# Nanobody substitutions against a Mytilus VWFC domain-containing protein

The target was a VWFC domain-containing protein from Mytilus mussels, possibly a single domain of it. Its site lay mostly on strands and loops, where acidic side chains mixed with aromatic and aliphatic ones.

Target sequence: MNGTMYVVFAVLVAYVRCATHYIPQTDCVYNGAIVKDGDQFDRIENCETCQCYKGGISCYGFGQHIVDHRYDCKIVKVDNCWEEAVLVSEESTPCPSFSAVPMGRK

Starting nanobody: QVQLQESGGGLVQPGGSLRLSCAASGFTIRDYYMSWVRQAPGEGREWVSDITPRTGRTFYADSVKGRFTIARDNVKNTLYLLMDSLKSDDTAVYYCARTLFPGGPRSGSYSHWGQGTQVTVSS

Predicted starting complex, target first:
Amino acid sequence: MNGTMYVVFAVLVAYVRCATHYIPQTDCVYNGAIVKDGDQFDRIENCETCQCYKGGISCYGFGQHIVDHRYDCKIVKVDNCWEEAVLVSEESTPCPSFSAVPMGRK
Amino acid sequence: QVQLQESGGGLVQPGGSLRLSCAASGFTIRDYYMSWVRQAPGEGREWVSDITPRTGRTFYADSVKGRFTIARDNVKNTLYLLMDSLKSDDTAVYYCARTLFPGGPRSGSYSHWGQGTQVTVSS
């Protein structure tokens, strides 16, 4: 009688120990997912690149928004986070004069 | 960890060719703005070439346009700089960089750099 109870208890304790995972305090949680310490991920909607470091998430804006350019240039949109100023006469050539700000604003 | 490792530099005669490689790890190179920047002895850094995320639009400094080609191999996660018609003025340490904000010759910001590879064009 006591042996059966012991076996059931021991199995349950072992199962609980095996099923219990410890997330390191240096890892991060983002949108319900684990991000390992040192890993990077992007918040493309905000044009931000983020890094997990010792349990904290730090984010920096990336990308380029063109706010002014020389008269002979035009703006081309590379993707959601990247605009470039290029010569109207030759789009492979960067505009010699323009002003830009990061697309992500923090 | 994000890492960039340049290779393929060396001594070459004027008119020669080289292919530089930049092996990337810890991120997918296709998803980032990538740059080549060079630094000659006693000089500041000079922007050389850019490739945009995903669509791969390429840009070149006037000093290298028509001679250099930036390329990306997404399977090998490697950036290349194909250099043709090399001149003594091309002698420099060449860096690949992951770019946060491209700002032209003076104002670009970069999150990560390689250690560089030396290119020497002997005259």
């Amino acid at each position: 009688m006591n042996g059966t109870m012991y076996v059931v208890f021991a199995v349950l304790v072992a199962y609980v120990r095996c099923a219990t995972h410890y997330i390191p305090q240096t890892d991060c949680v983002y949108n319900g997912a684990i991000v390992k310490d040192g890993d990077q991920f992007d918040r493309i909607e905000n044009c931000e690149t983020c890094q997990c470091y010792k349990g904290g998430i730090s984010c920096y804006g990336f990308g380029q928004h063109i706010v002014d350019h020389r008269y002979d240039c035009k703006i081309v949109k590379v993707d959601n986070c990247w605009e470039e100023a290029v010569l109207v006469s030759e789009e492979s050539t960067p505009c010699p004069s323009f002003s830009a700000v990061p697309m992500g604003r923090k | 960890q994000v890492q960039l490792q340049e290779s393929g530099g060396g001594l070459v005669q004027p008119g020669g060719s080289l292919r530089l490689s930049c092996a990337a790890s810890g991120f997918t190179i296709r998803d980032y703005y990538m740059s080549w920047v060079r630094q000659a002895p006693g000089e500041g850094r000079e922007w050389v070439s850019d490739i945009t995320p995903r669509t791969g639009r390429t840009f070149y400094a006037d000093s290298v346009k028509g001679r250099f080609t930036i390329a990306r191999d997404n399977v090998k996660n490697t950036l290349y700089l194909l250099m043709d018609s090399l001149k003594s003025d091309d002698t420099a340490v060449y860096y690949c960089a992951r770019t946060l904000f491209p700002g032209g010759p003076r104002s670009g910001s970069y999150s990560h750099w390689g250690q560089g590879t030396q290119v020497t064009v002997s005259s």

Nothing was measured in an assay; all structures and effects on binding were computed predictions. Residues are numbered sequentially along each chain, without an antibody numbering scheme. Each design was made from the template, the best design up to that point, and its substitutions were carried forward only if it replaced that template.

## P102F

P102F, compared with the starting template, was predicted to reduce affinity for the target. The binder's Pro102, in CDR3, had rested against target Gln64 and Trp82. The variant could not be placed reliably, so the cause was uncertain, but phenylalanine may have been too bulky or may have loosened a turn that proline held.

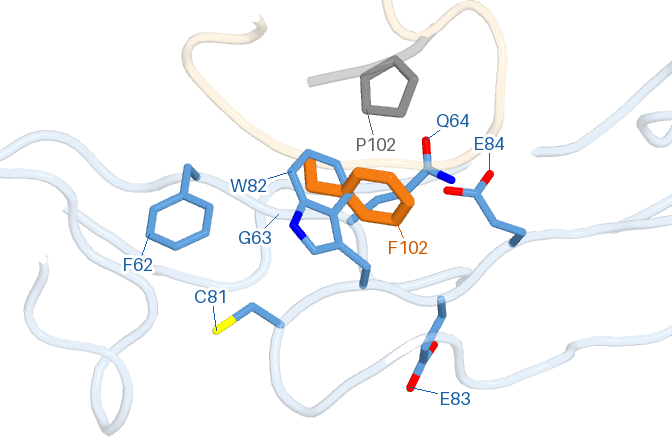
P102F laid onto the template's pose near target Gln64 and Trp82, with the old side chain gray, the new one orange and target residues blue. These views use one predicted model apiece and draw its polar contacts as dashes; the discussion ignores those that don't recur across predictions.

## F59W

In the F59W variant, predicted recognition of the target was poorer. Phe59, in the binder's CDR2, had lain against target Glu84 and Pro94. No dependable pose emerged with tryptophan, whose larger ring system may not have fitted the same surface.

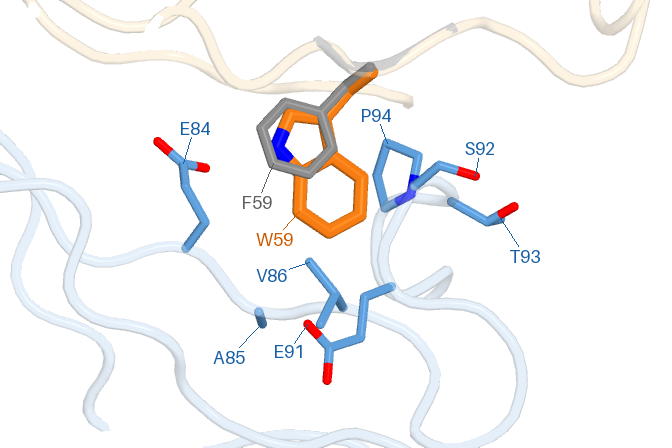
F59W laid onto the template's pose, beside target Glu84, Val86 and Pro94.

## Y33D/T55V

For the Y33D/T55V variant, modelled binding to the target deteriorated. The binder's Tyr33, in CDR1, had packed against target Trp82 and hydrogen-bonded to Glu84, while its CDR2 residue Thr55 only grazed target Val78. The variant's placement was uncertain. Aspartate plausibly gave up the ring packing and repelled Glu84, although its effect could not be separated from that of the valine.

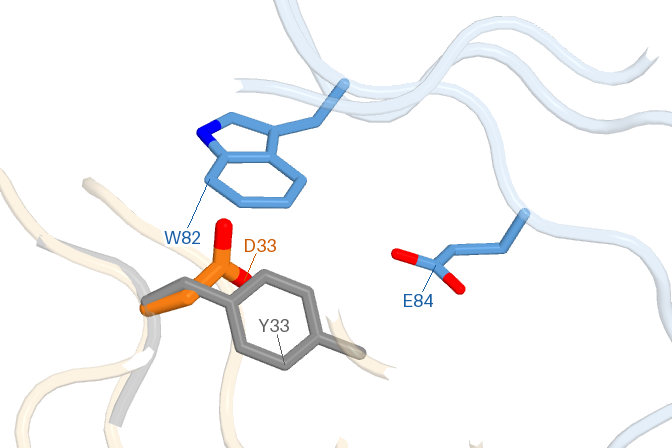
Y33D laid onto the template's pose, with target Trp82 and Glu84.

## Y33W/T52L

Y33W/T52L was predicted to lower affinity relative to the template. Binder Tyr33 had engaged target Trp82 and Glu84, and binder Thr52, in CDR2, had touched target Val78. Both replacements added bulk, so crowding was one possible cause, but there was no trustworthy pose to confirm it.

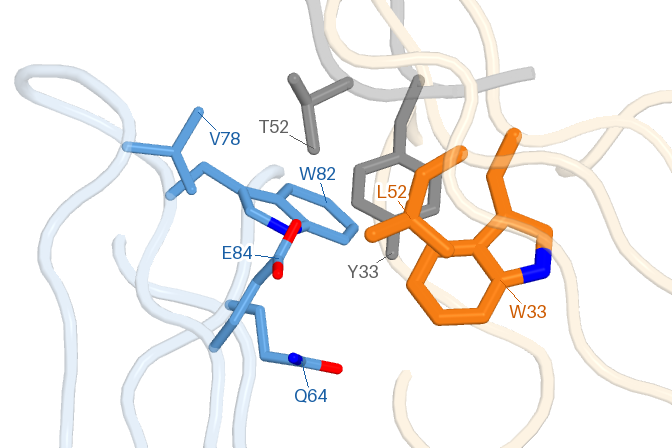
Y33W/T52L with target Gln64, Val78, Trp82 and Glu84.

## Y33R

In the Y33R variant, computed recognition of the target was better. Binder Arg33 still lay against target Trp82, and it turned tyrosine's hydrogen bond with target Glu84 into a salt bridge. Arginine probably suited this pair because its long side chain can lie along an aromatic ring while presenting a positive charge to a carboxylate. Binder Arg98 also gained a hydrogen bond to target Thr49. This design became the template.

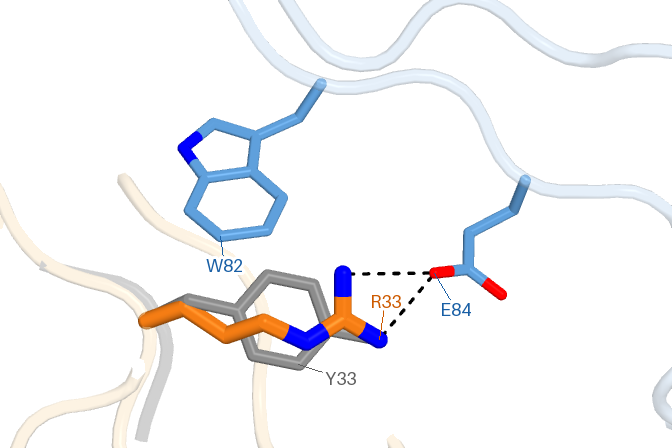
Y33R with target Trp82 and Glu84.

## Y32W/T52S

For the Y32W/T52S variant, binding to the target was expected to improve. In the binder's CDR1, Tyr32 had touched and hydrogen-bonded to target Asp42, whereas Trp32 lay against target Thr49 and Phe62, a less polar surface suited to a broad ring. At binder position 52, serine traded threonine's packing against target Val78 for a hydrogen bond to Glu84.

Binder Arg57 also formed a salt bridge with target Glu84, and binder Gln1 met target Gly38. Either substitution could have supplied the gain, and both joined Y33R in the template.

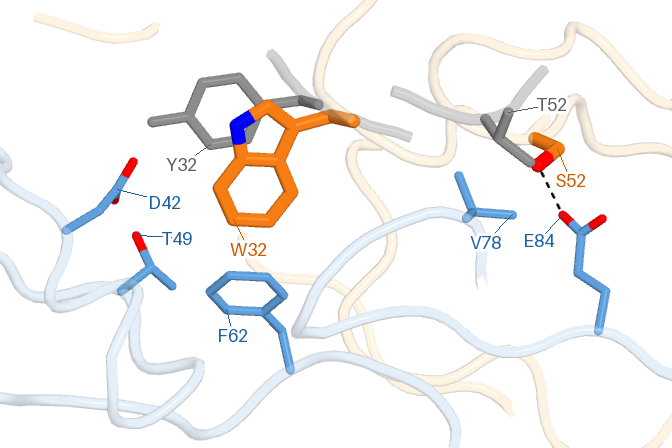
Y32W/T52S with target Asp42, Thr49, Phe62, Val78 and Glu84.

## D31N/R57P

D31N/R57P, compared with the template, was predicted to enhance affinity. The binder's Asp31, in CDR1, had made no lasting contact, but Asn31 hydrogen-bonded to target Asp42 and packed against Asp42, Ile44 and Phe62. A neutral amide could presumably approach an acid that would repel aspartate. In CDR2, binder Arg57 had formed a salt bridge with target Glu84, touched Val86 and hydrogen-bonded to the Glu91 backbone; proline simply rested against Glu84.

The pose shifted as well. Binder Gly26 gained a backbone hydrogen bond with target Gln40, and binder Ser52 and Arg54 packed against target Glu84 and Ile44, respectively. Binder Gln1, Arg98 and Leu100 lost their respective contacts with target Gly38, Thr49 and Tyr60. Neither substitution could be credited alone, and the pair entered the template.

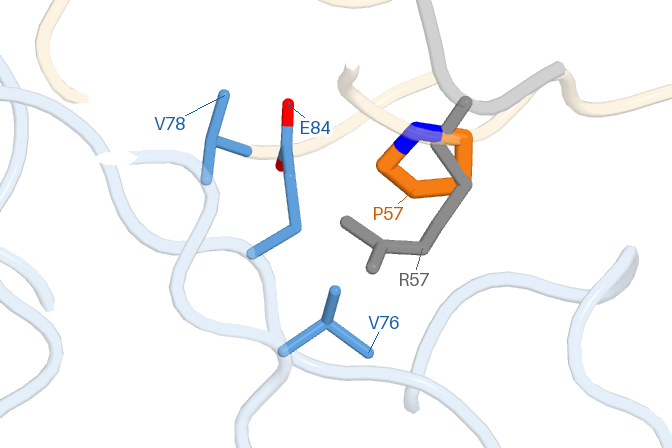
R57P with the old binder laid onto the new pose, near target Val76, Val78 and Glu84.

## G26L

In the G26L variant, predicted recognition was far poorer. The binder's Gly26, in CDR1, had paired backbone to backbone with target Gln40. Leucine instead touched target Gly38 and made a backbone hydrogen bond to Gln51. Binder Gln1 lost its hydrogen bond to target Asp39, while binder Val2 and Asn31 lost packing against target Gln40 and Asp42. Glycine's small size and backbone freedom probably allowed a close approach that leucine prevented.

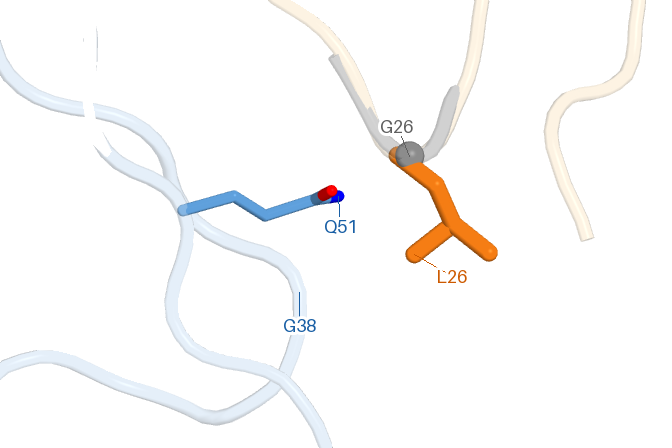
G26L with the old binder laid onto the new pose, near target Gly38 and Gln51.

## R33H

For the R33H variant, computed binding deteriorated. Binder His33 kept the packing against target Trp82 but lost the salt bridge to Glu84, as might be expected of a shorter, mostly neutral side chain. Among other changes, binder Trp32 gained a hydrogen bond to target Asp42, and binder Phe101 moved from target Phe62 and Trp82 to Ala100 and Val101. The result suggested that touching Trp82 was only part of arginine's value.

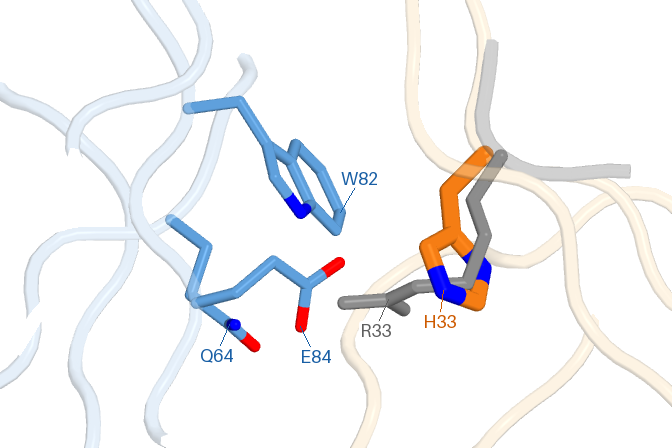
R33H with target Gln64, Trp82 and Glu84.

## N31D/P105R

N31D/P105R was predicted to reduce affinity greatly relative to the template. Binder Asp31 gave up asparagine's contacts with target Asp42, Ile44 and Phe62 and only brushed Asp79, consistent with repulsion from Asp42. In CDR3, binder Pro105 had rested against target Pro94, whereas arginine found no steady partner. The backbone bond between binder Gly26 and target Gln40 also disappeared. Both positions lost contacts, so either could have driven the decline.

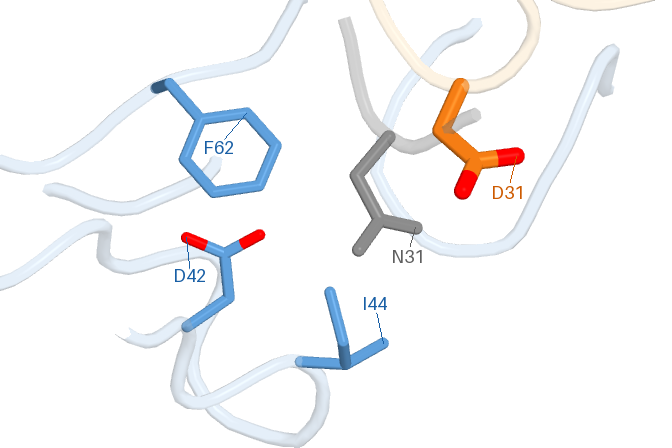
N31D with target Asp42, Ile44 and Phe62.

## W32H/P57V

In the W32H/P57V variant, modelled recognition was poorer. Binder His32 left target Thr49 and Phe62 to touch and hydrogen-bond to Asp42, much as tyrosine had. Binder Val57 lay against target Val78 where proline had met Glu84, and binder Ser52 and Thr55 also picked up Val78. These new contacts apparently did not repay the lost packing, though the share of each substitution was unresolved.

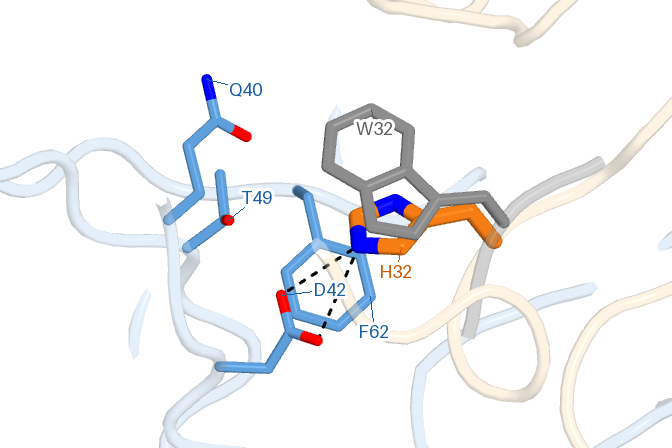
W32H with target Gln40, Asp42, Thr49 and Phe62.

## W32F

For the W32F variant, binding was expected to weaken. Binder Phe32 still reached target Thr49 and Phe62 and added Asp42, so its own contacts did not explain the outcome. Despite some gains elsewhere, binder Asn31 lost packing against target Asp42 and Phe62, and binder Arg54 left target Ile44. Tryptophan's larger ring may have helped hold these residues in place.

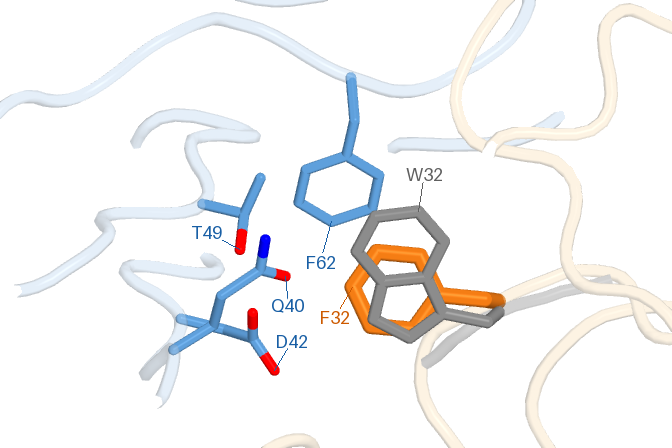
W32F with target Gln40, Asp42, Thr49 and Phe62.

## R33Y/F59N

R33Y/F59N, compared with the template, was predicted to reduce affinity sharply. Binder Arg33 had engaged target Trp82 and Glu84, and binder Phe59 by then covered target Glu84, Val86, Ser92, Thr93 and Pro94. The variant had no reliable pose. Tyrosine could not form the salt bridge, and a small polar asparagine was unlikely to replace the phenyl ring's broad packing, so both may have contributed.

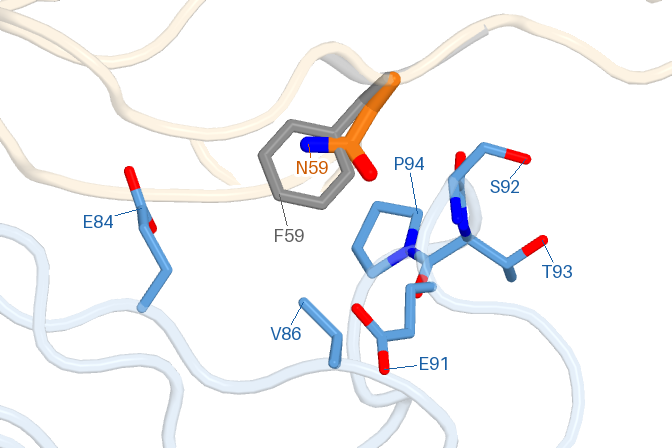
F59N laid onto the template's pose, near target Glu84, Val86, Ser92, Thr93 and Pro94.

## W32S/T58S

In the W32S/T58S variant, computed recognition was poorer. Neither serine held a stable contact, whereas binder Trp32 had covered target Thr49 and Phe62, and binder Thr58, in CDR2, had skimmed target Glu91 and Ser92. Binder Asn31 and Phe101 also came away from target Phe62. Removal of the large ring seemed the likelier cause, but it was not tested alone.

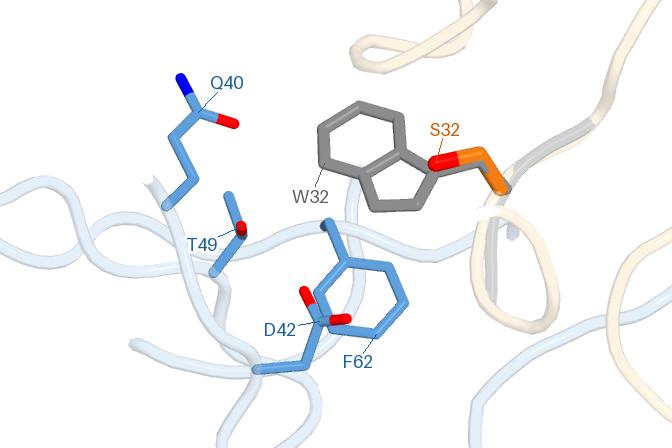
W32S with target Gln40, Asp42, Thr49 and Phe62.

## P53S/G103I

For the P53S/G103I variant, predicted binding deteriorated markedly. In the binder's CDR2, Ser53 touched target Trp82 as proline had. In its CDR3, Ile103 lost glycine's backbone hydrogen bond to target Gln64 and made only glancing contact with Gln64 and Ala100. Binder Phe101 also left target Phe62 and Trp82. A branched side chain may have distorted CDR3, and losing proline may have loosened CDR2.

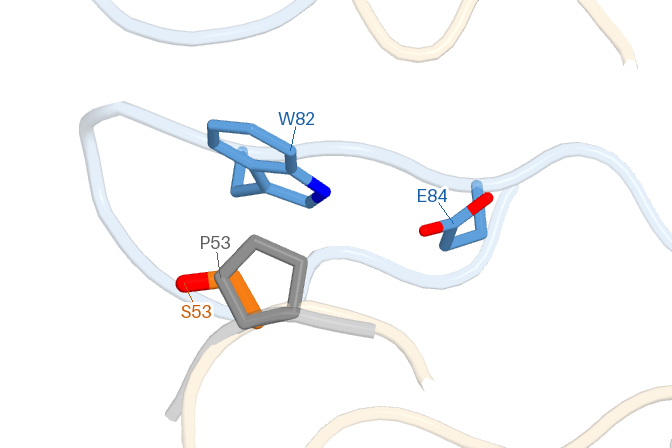
P53S with target Trp82 and Glu84.

## W32A/R54G

W32A/R54G was predicted to bring affinity far below the template's. Binder Ala32 kept none of tryptophan's packing against target Thr49 and Phe62. In CDR2, binder Arg54 had lain against target Ile44 and formed a salt bridge with Asp79, which glycine scarcely reached. Binder Phe101 again lost target Phe62 and Trp82. Removing nonpolar surface and a charge pair together probably explained the large decline.

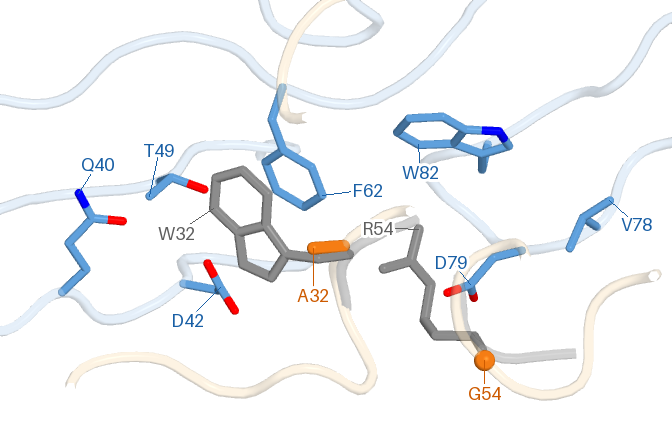
W32A/R54G with target Thr49, Phe62, Asp79 and Trp82.

## G56F

In the G56F variant, modelled recognition was poorer. The binder's Gly56, in CDR2, had sat at the edge of target Val78, and phenylalanine only grazed Val78 and Glu91. Binder Trp32 and Pro53 gained contacts, but binder Arg54, Phe59 and Lys65 lost theirs with target Ile44, Glu84 and Thr93, respectively. The ring appeared to unsettle CDR2 without finding a surface to cover.

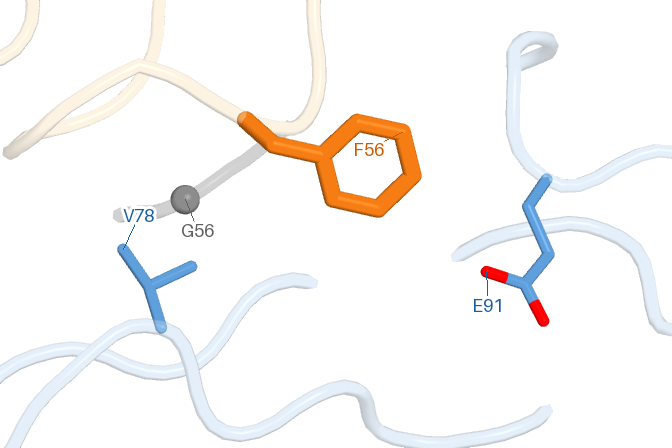
G56F with target Val78 and Glu91.

## P105L

For the P105L variant, binding was expected to deteriorate greatly. Binder Leu105 met target Phe98 in place of Pro94. Losses extended to CDR1, where binder Asn31 and Trp32 left target Phe62 and binder Arg33 left target Trp82. Proline's rigidity may therefore have helped seat the whole nanobody, a role that a flexible hydrophobic side chain did not fill.

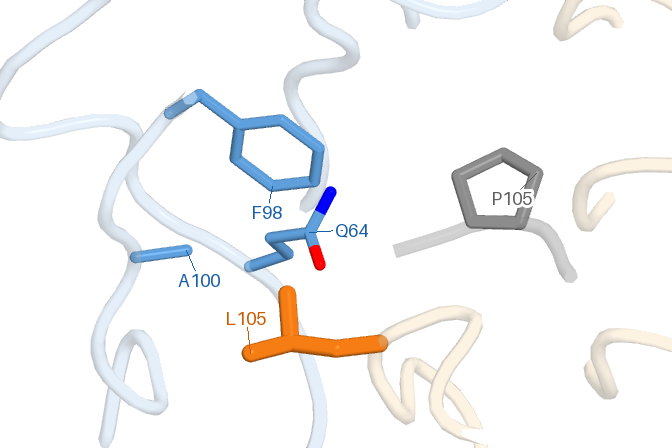
P105L with the old binder laid onto the new pose, near target Gln64, Phe98 and Ala100.

## N31D/P102R

N31D/P102R, compared with the template, was predicted to reduce affinity severely. Binder Asn31 had engaged target Asp42, Ile44 and Phe62, and binder Pro102 had lain along the target's Ala100, Val101 and Pro102. No convincing pose was found. An acid facing Asp42 and a long charged side chain facing a nonpolar strand were both plausible liabilities.

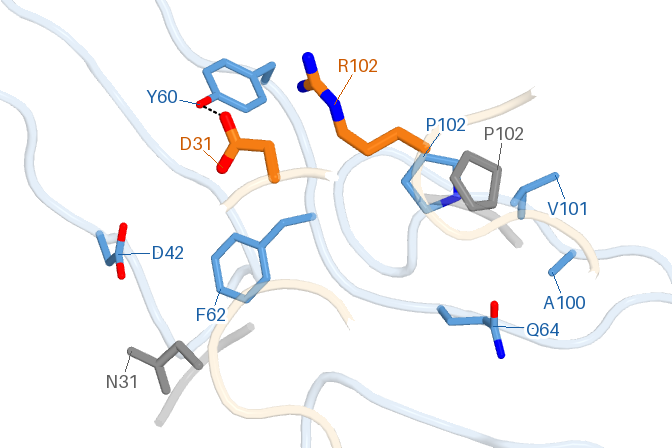
N31D/P102R with target Asp42, Phe62, Ala100, Val101 and Pro102.

## D31N/Y32W/Y33R/T52S/R57P

The best design overall was the template formed when D31N/R57P was added to Y33R and Y32W/T52S. It was predicted to bind far better than the starting nanobody, and its interface was modelled with confidence.

Final nanobody: QVQLQESGGGLVQPGGSLRLSCAASGFTIRNWRMSWVRQAPGEGREWVSDISPRTGPTFYADSVKGRFTIARDNVKNTLYLLMDSLKSDDTAVYYCARTLFPGGPRSGSYSHWGQGTQVTVSS

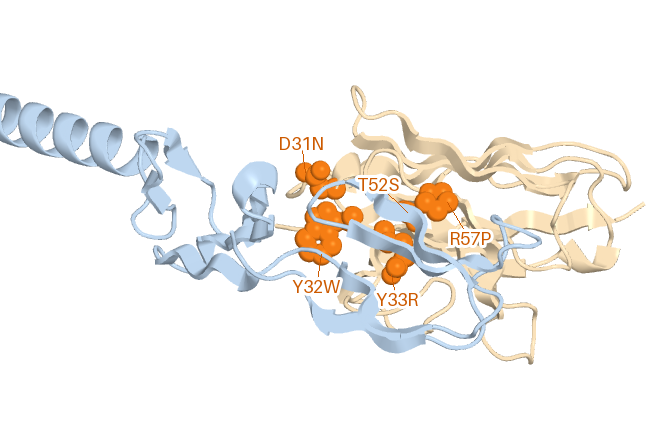
The whole final complex, with the target pale blue, the binder pale orange and the side chains that differ from the start as orange spheres.

## What the predictions favored

In the binder's CDR1, the predictions favored a neutral amide at position 31 beside target Asp42, tryptophan at 32 over target Thr49 and Phe62, and arginine at 33 spanning target Trp82 and Glu84. Single substitutions supported the choices at 32 and 33, while the case for Asn31 rested on paired ones.

In CDR2, the favored binder offered Ser52 and Pro57 to target Glu84, Pro53 to target Trp82, and the positive charge of Arg54 to target Asp79, although none of these was varied alone. Phenylalanine at binder position 59 covered the target's Ser92 to Pro94 loop and was preferred to tryptophan. In CDR3, binder Phe101 lay against target Phe62 and Trp82; it was never substituted, but several poorer designs lost one or both of those contacts.

The predictions also favored keeping binder Gly26, Gly56, Pro102 and Pro105, and less certainly Gly103, probably for the loop shapes they allowed. They argued against acids at binder positions 31 and 33, smaller side chains at 32, 54 and 59, and added bulk at those glycines and prolines. Overall, the modelled site preferred positive charges or hydrogen-bond donors opposite its acids, with broad side chains over its aromatic residues.